Designing a minibinder for a toprim domain-containing protein

The target is a toprim domain-containing protein from the Terrabacteria group.

Target sequence: SDKKVRRYSMPAQGFAVLGKLDEASRAFVVGGLADGSSVHQSTGECVIVVVGENNIPKIIAQLQAYHPAVEFISAPDNDEAGLHAAKGSGTRWVVPMQNGDDWNDVFCKFGPEQVHVQLNAIKGFVFNH

Starting binder: MEEKIKKAVREIVKEYGETDKSVIKELQSLAIAVYELAEPEDKQLVFNLSKGPLLVTIETEGDKLIMKKEPLN

Folding the sequences together gives this model.
Amino acid sequence: SDKKVRRYSMPAQGFAVLGKLDEASRAFVVGGLADGSSVHQSTGECVIVVVGENNIPKIIAQLQAYHPAVEFISAPDNDEAGLHAAKGSGTRWVVPMQNGDDWNDVFCKFGPEQVHVQLNAIKGFVFNH
Amino acid sequence: MEEKIKKAVREIVKEYGETDKSVIKELQSLAIAVYELAEPEDKQLVFNLSKGPLLVTIETEGDKLIMKKEPLN
Repeated sequence: SDKKVRRYSMPAQGFAVLGKLDEASRAFVVGGLADGSSVHQSTGECVIVVVGENNIPKIIAQLQAYHPAVEFISAPDNDEAGLHAAKGSGTRWVVPMQNGDDWNDVFCKFGPEQVHVQLNAIKGFVFNH
Repeated sequence: MEEKIKKAVREIVKEYGETDKSVIKELQSLAIAVYELAEPEDKQLVFNLSKGPLLVTIETEGDKLIMKKEPLN
């Protein structure tokens, strides 16, 4: 019953790095710990977990300044807030196929193979070489 | 282990001037999740505090919690 109040009172920005950002050519940026774990477990790729999707653009800008060779890809929930954050980031982006899903939903419903597929197939985010 | 992480996070953020209880609670939750979910070599997180970003590394030595901190510029 307190979830609405918690969201409005969240002023600070923290993030976690799952994987090794210094060794990565790219990293997915997600808005929740469960989403980040689902993406990281499914793909093995570096994932940046941001507290709150509205902070994704700010964290990407920070990380780009320190890691200019890394491509950051916004991977928020498939909802209005997530798409807004992705558009505000100025990067390529991908969301789950089904409206309303987050990446943990995809993981729990369909398994890690489908998470991998949706991260790459729908948005064409595949480095061919 | 959760209570040790909560105490350590509280001490770290207060040392850097953060007193907002909701911020502390969210950073504690993030740190606990990183400890539980990340591979041993990946237990790092960044706290964007008012004095600047702080790199926090979570390590264990036996059953002891070691939380290292380093300002980032």

Every structure and outcome here is a computed view of the interface, not a laboratory measurement.

The first trial is F47N. With it in place, the binder is predicted to underperform the template, meaning the best design so far. The binder's F47, on its first strand, only grazes target Q13, yet asparagine leaves no reliably modelled complex. The ring may support the binder's own fold.

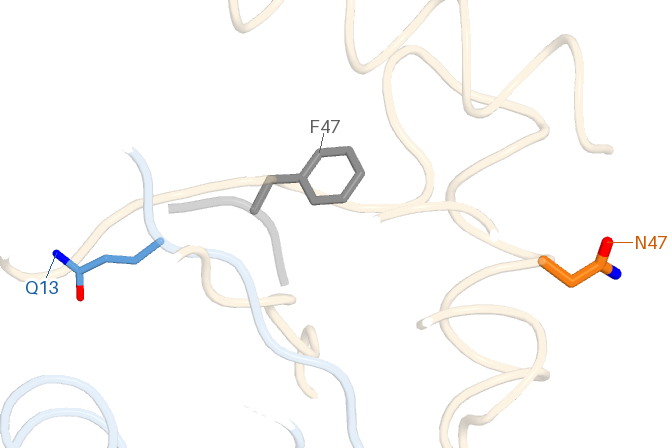
F47N laid onto the template's pose, with the old side chain gray, the new one orange and target Q13 blue. Here and below, any dashes link polar atoms that lie close in one sampled model; the text follows the consensus of the predictions, so the two can differ.

Against the template, F47K likely loses on predicted binding. Lysine also leaves the binder's placement uncertain. Both replacements trade an aromatic ring for a polar group, suggesting that this position needs hydrophobic bulk.

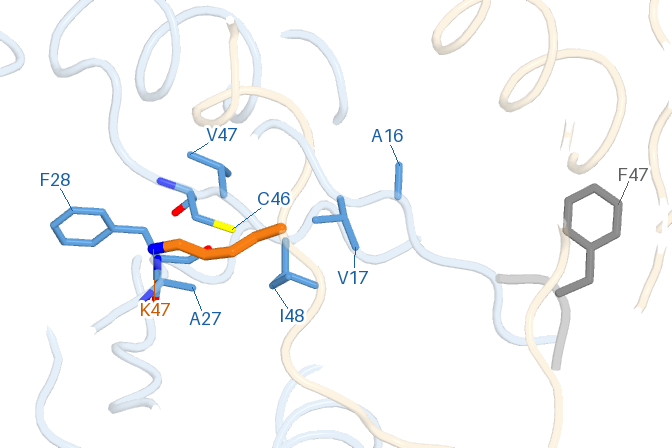
F47K laid onto the template's pose, with target residues including A16, V17 and F28.

Next is N48L, predicted to bind about as tightly as the template. The binder's N48, on the first strand, hydrogen-bonds to target Q62. Leucine cannot, but it keeps the backbone bond and packing with target Q13 and adds packing against G14 and F15. The binder shifts, bringing its L27 to target Q13 and its P53 to target Y66, while its A33 leaves target L33. These changes may cancel out, and N48 stays.

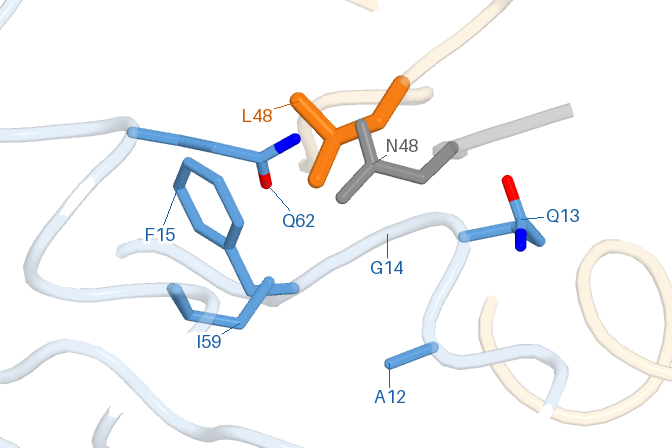
N48L with target Q13, G14, F15 and Q62.

With L30I in place, modelled binding falls below the template's. The binder's L30, on the second helix, nestles against target G14, F15, L33 and V51, whereas isoleucine yields no dependable pose. Its branch near the backbone may fit this hydrophobic patch, or the helix, less well.

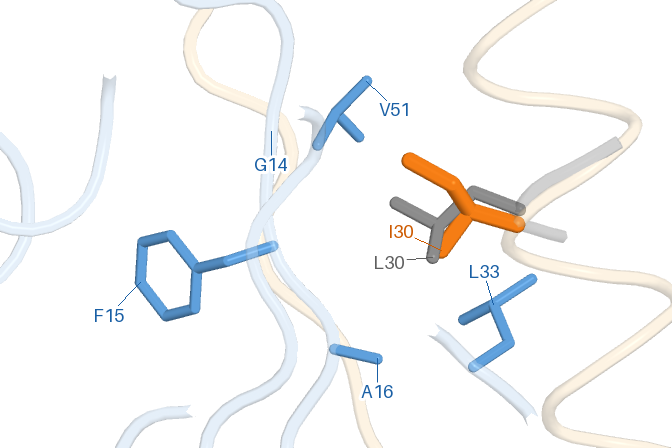
L30I with target G14, F15, L33 and V51.

Against the template, E26R likely wins on predicted binding. On the second helix, glutamate brushes target V51, while arginine brushes P11 and Q13. The binder repositions: its V34 meets target L33, its P40 meets target L18, and its Q44 forms a backbone hydrogen bond with target V17. The benefit may come from this new seating more than from arginine's light contacts. E26R joins the template.

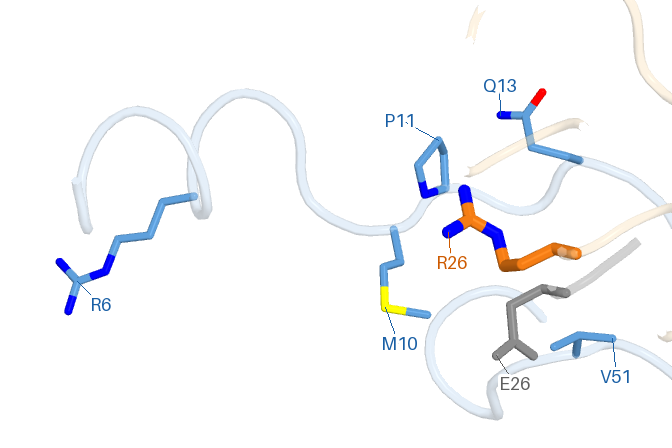
E26R with target P11, Q13 and V51.

The pair S22A/V46I gives a far looser predicted binder than the template. The binder's S22, on the second helix, has no lasting target contact, while its V46, on the first strand, rests on target F15 and bonds to its backbone. The variant cannot be placed with confidence, and either substitution could be responsible.

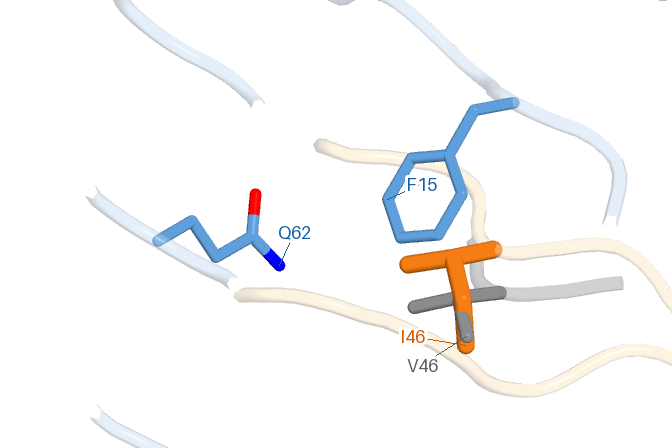
V46I with target F15 and Q62.

With K14E, the binder is expected to underperform the template. Its K14 lies on the first helix without consistently touching the target, yet reversing the charge leaves the pose uncertain. The contacts do not explain this.

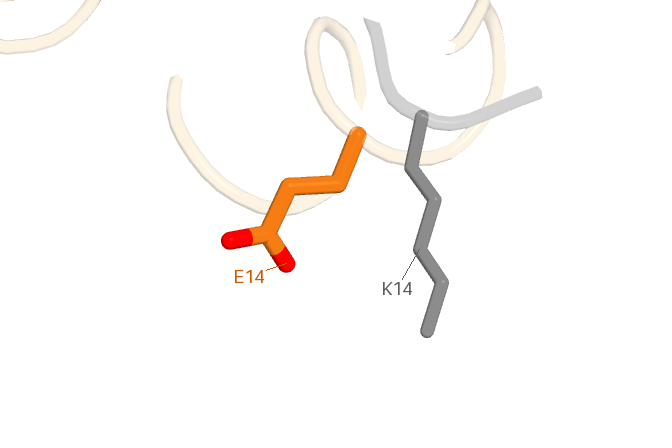
K14E, with no target residue near enough to draw.

Against the template, L37V likely loses on computed binding. The binder's L37, in the loop after the second helix, leans on target L33, and with valine no convincing pose emerges. The shorter, differently branched side chain may fit this spot less well.

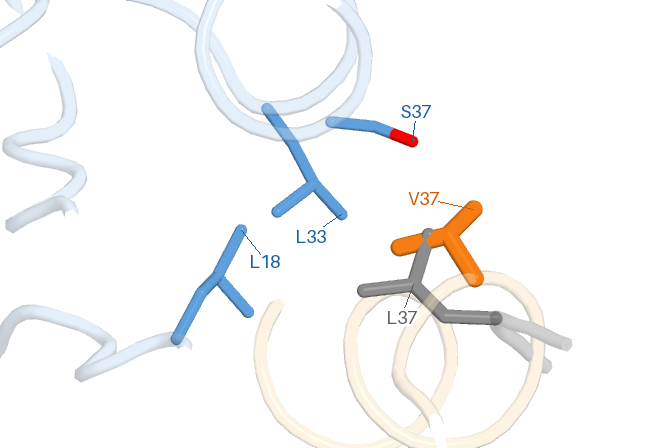
L37V with target L18, L33 and S37.

Next is T57D, which gives a tighter predicted binder than the template. Neither residue at this second-strand position holds a target contact, so the effect looks indirect. The binder's D42 gains a backbone hydrogen bond with target G19 and packs against G19 and K20, while its P53 loses target Y66. T57D is carried forward.

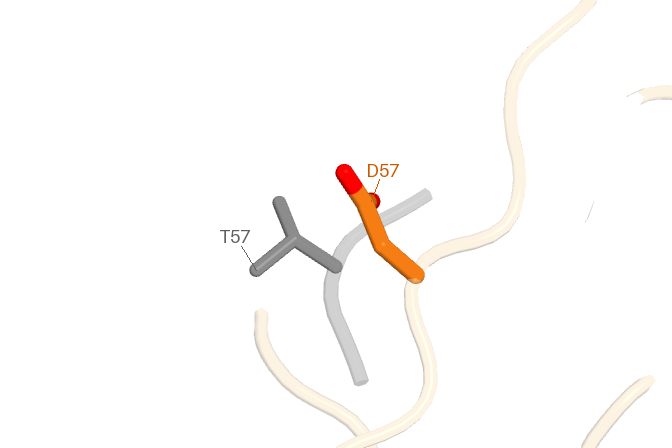
T57D, with no target residue near enough to draw.

With S29N in place, the binder appears to match the template in predicted binding. Serine and asparagine are both small and polar, and neither engages the target from this spot on the second helix. The template keeps S29.

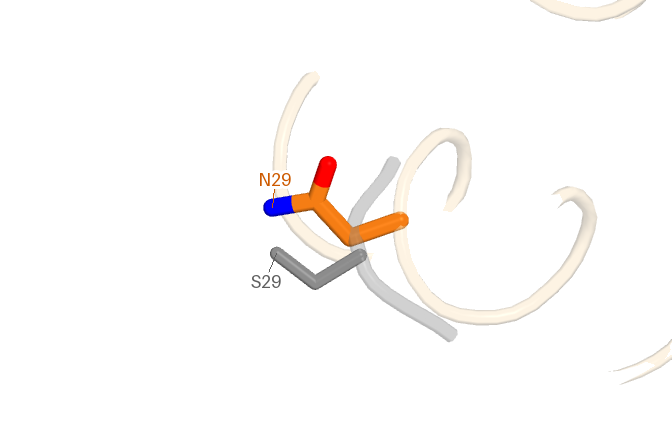
S29N, with no target residue close enough to show.

Against the template, L49M/L72A likely loses heavily on predicted binding. Both are binder loop positions: L49 has no stable target contact, and L72 just reaches target Y66. The variant has no trustworthy pose, which these sparse contacts do not explain, and neither substitution can be singled out.

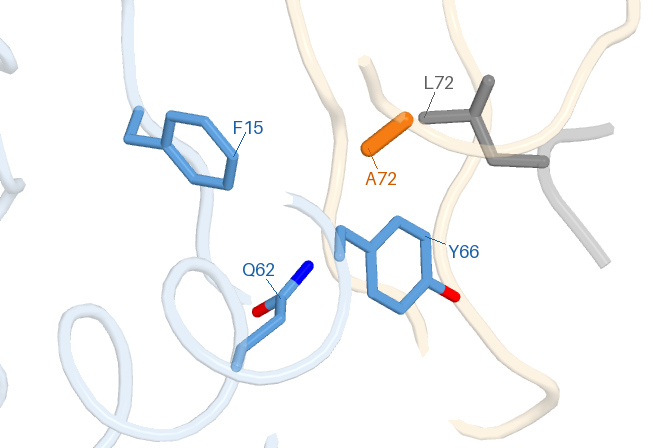
L72A laid onto the template's pose, with target F15, Q62 and Y66.

The pair V23L/L72N gives a looser predicted binder than the template. On the second helix, leucine turns a glancing touch on target Q13 into packing, while asparagine in the loop gives up the light contact with target Y66. The binder's R26 and V34 gain packing on target Q13 and A16, respectively, but its L30 loses target V51 and its P40 loses target L18 and H40. The losses may outweigh the gains, though each substitution's share is unknown.

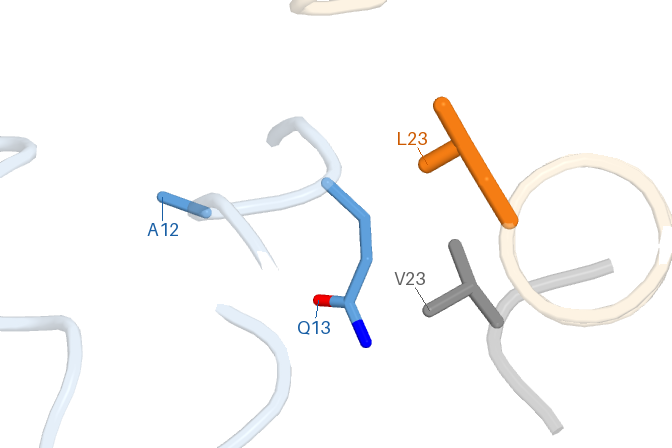
V23L with target A12 and Q13.

With L37V tried again, now alongside D57, the binder is predicted to underperform the template. This time valine keeps leucine's contact with target L33, but the binder's P40 comes away from target L18 and H40. Leucine may help seat the whole loop, which would fit both trials of this substitution.

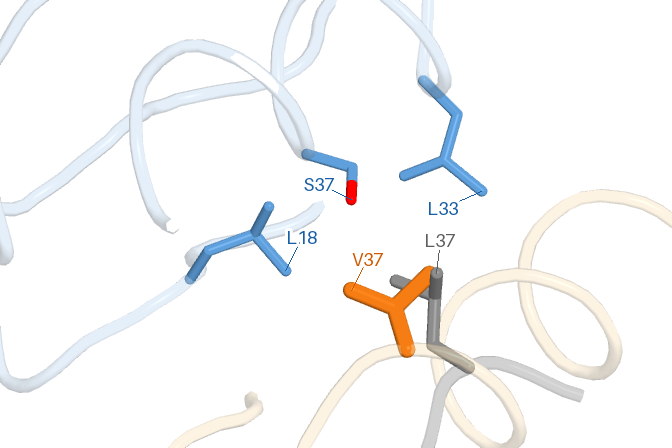
L37V with target L18, L33 and S37.

Against the template, V46T likely loses by a wide margin on predicted binding. Valine packs against target F15 and pairs with its backbone, while threonine leaves no settled pose. The two have nearly the same shape, so the probable cost is a hydroxyl replacing a methyl beside an aromatic ring.

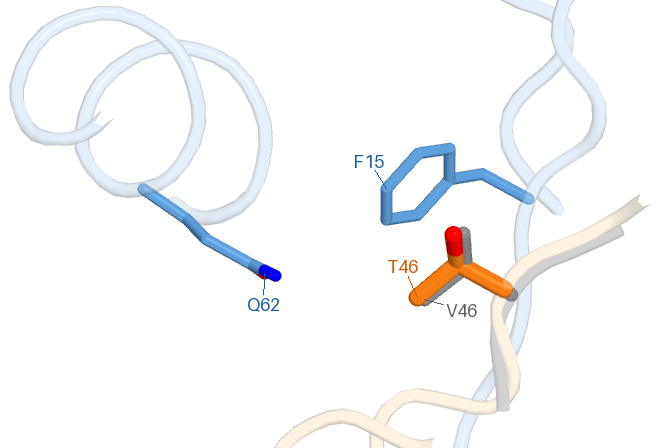
V46T laid onto the template's pose, with target F15 and Q62.

Next comes V46W/L54I, a tighter predicted binder than the template. Tryptophan keeps both interactions with target F15 and extends to Q62, L63, Y66 and H67. Binder position 54, on the second strand, has no persistent target contact before or after. The binder's P53 regains target Y66, while its L30 loses target V51 and its L37 loses target L33. A broad ring bridging the target's strand and helix is a plausible explanation, but neither substitution is tested alone. Both enter the template.

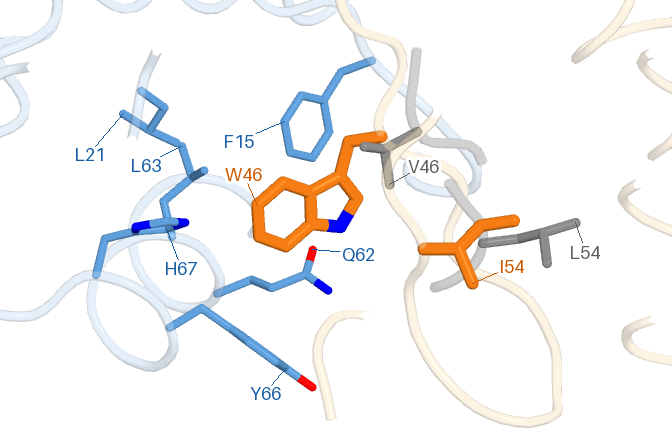
V46W/L54I with target F15, L21, Q62, L63, Y66 and H67.

With E70K in place, the binder is predicted to far outbind the template. Neither side chain at this loop position makes steady contact with the target. Elsewhere, the binder's L37 recovers target L33, its L45 packs against target A16, and its L72 gains a backbone hydrogen bond to target H67. The charge reversal may settle the binder's tail, though the contacts do not show how. E70K is kept.

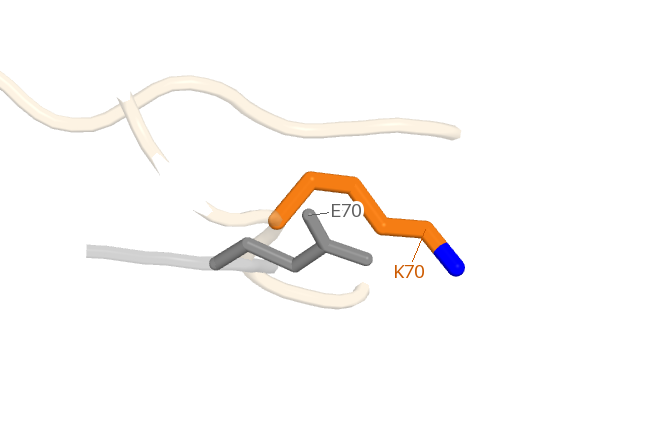
E70K, with no target residue near enough to draw.

The best design overall carries E26R/V46W/L54I/T57D/E70K. Its interface is confidently modelled, and it is predicted to bind far better than the starting binder.

Final binder: MEEKIKKAVREIVKEYGETDKSVIKRLQSLAIAVYELAEPEDKQLWFNLSKGPILVDIETEGDKLIMKKKPLN

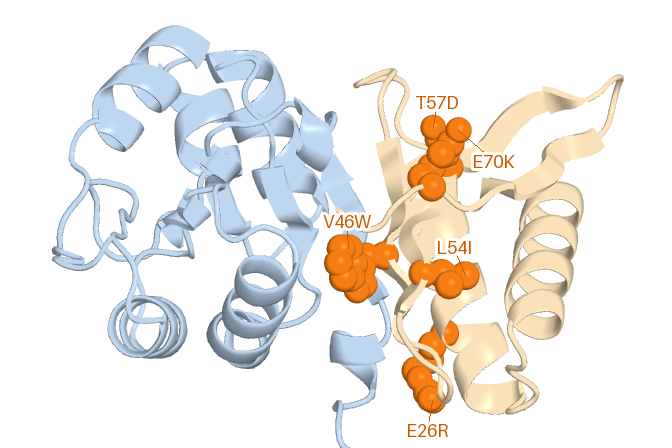
The final complex, with the target pale blue, the binder pale orange and the substituted side chains as orange spheres.

The predictions favor a binder that pairs backbones with this target, joining its D42, Q44, W46 and N48 to target G19, V17, F15 and Q13, respectively. Binder position 46 suits a hydrophobic side chain, with tryptophan reaching the target's helix at Q62, L63 and Y66. Position 48 accepts either a hydrogen-bonding asparagine or a packing leucine.

Around that strand, they favor nonpolar contacts: binder L30 on target G14 and F15, binder V34 and L37 on target L33, binder P40 on target L18 and H40, and binder L72 on target Y66. The binder's R26 ends up hydrogen-bonded to target Q13, while its D57 and K70 appear to help indirectly.

On the binder, the predictions argue against threonine at 46, polar replacements for F47, isoleucine at 30, valine at 37 and glutamate at 14. At 30 and 37, being hydrophobic is not enough, and leucine's shape seems to matter.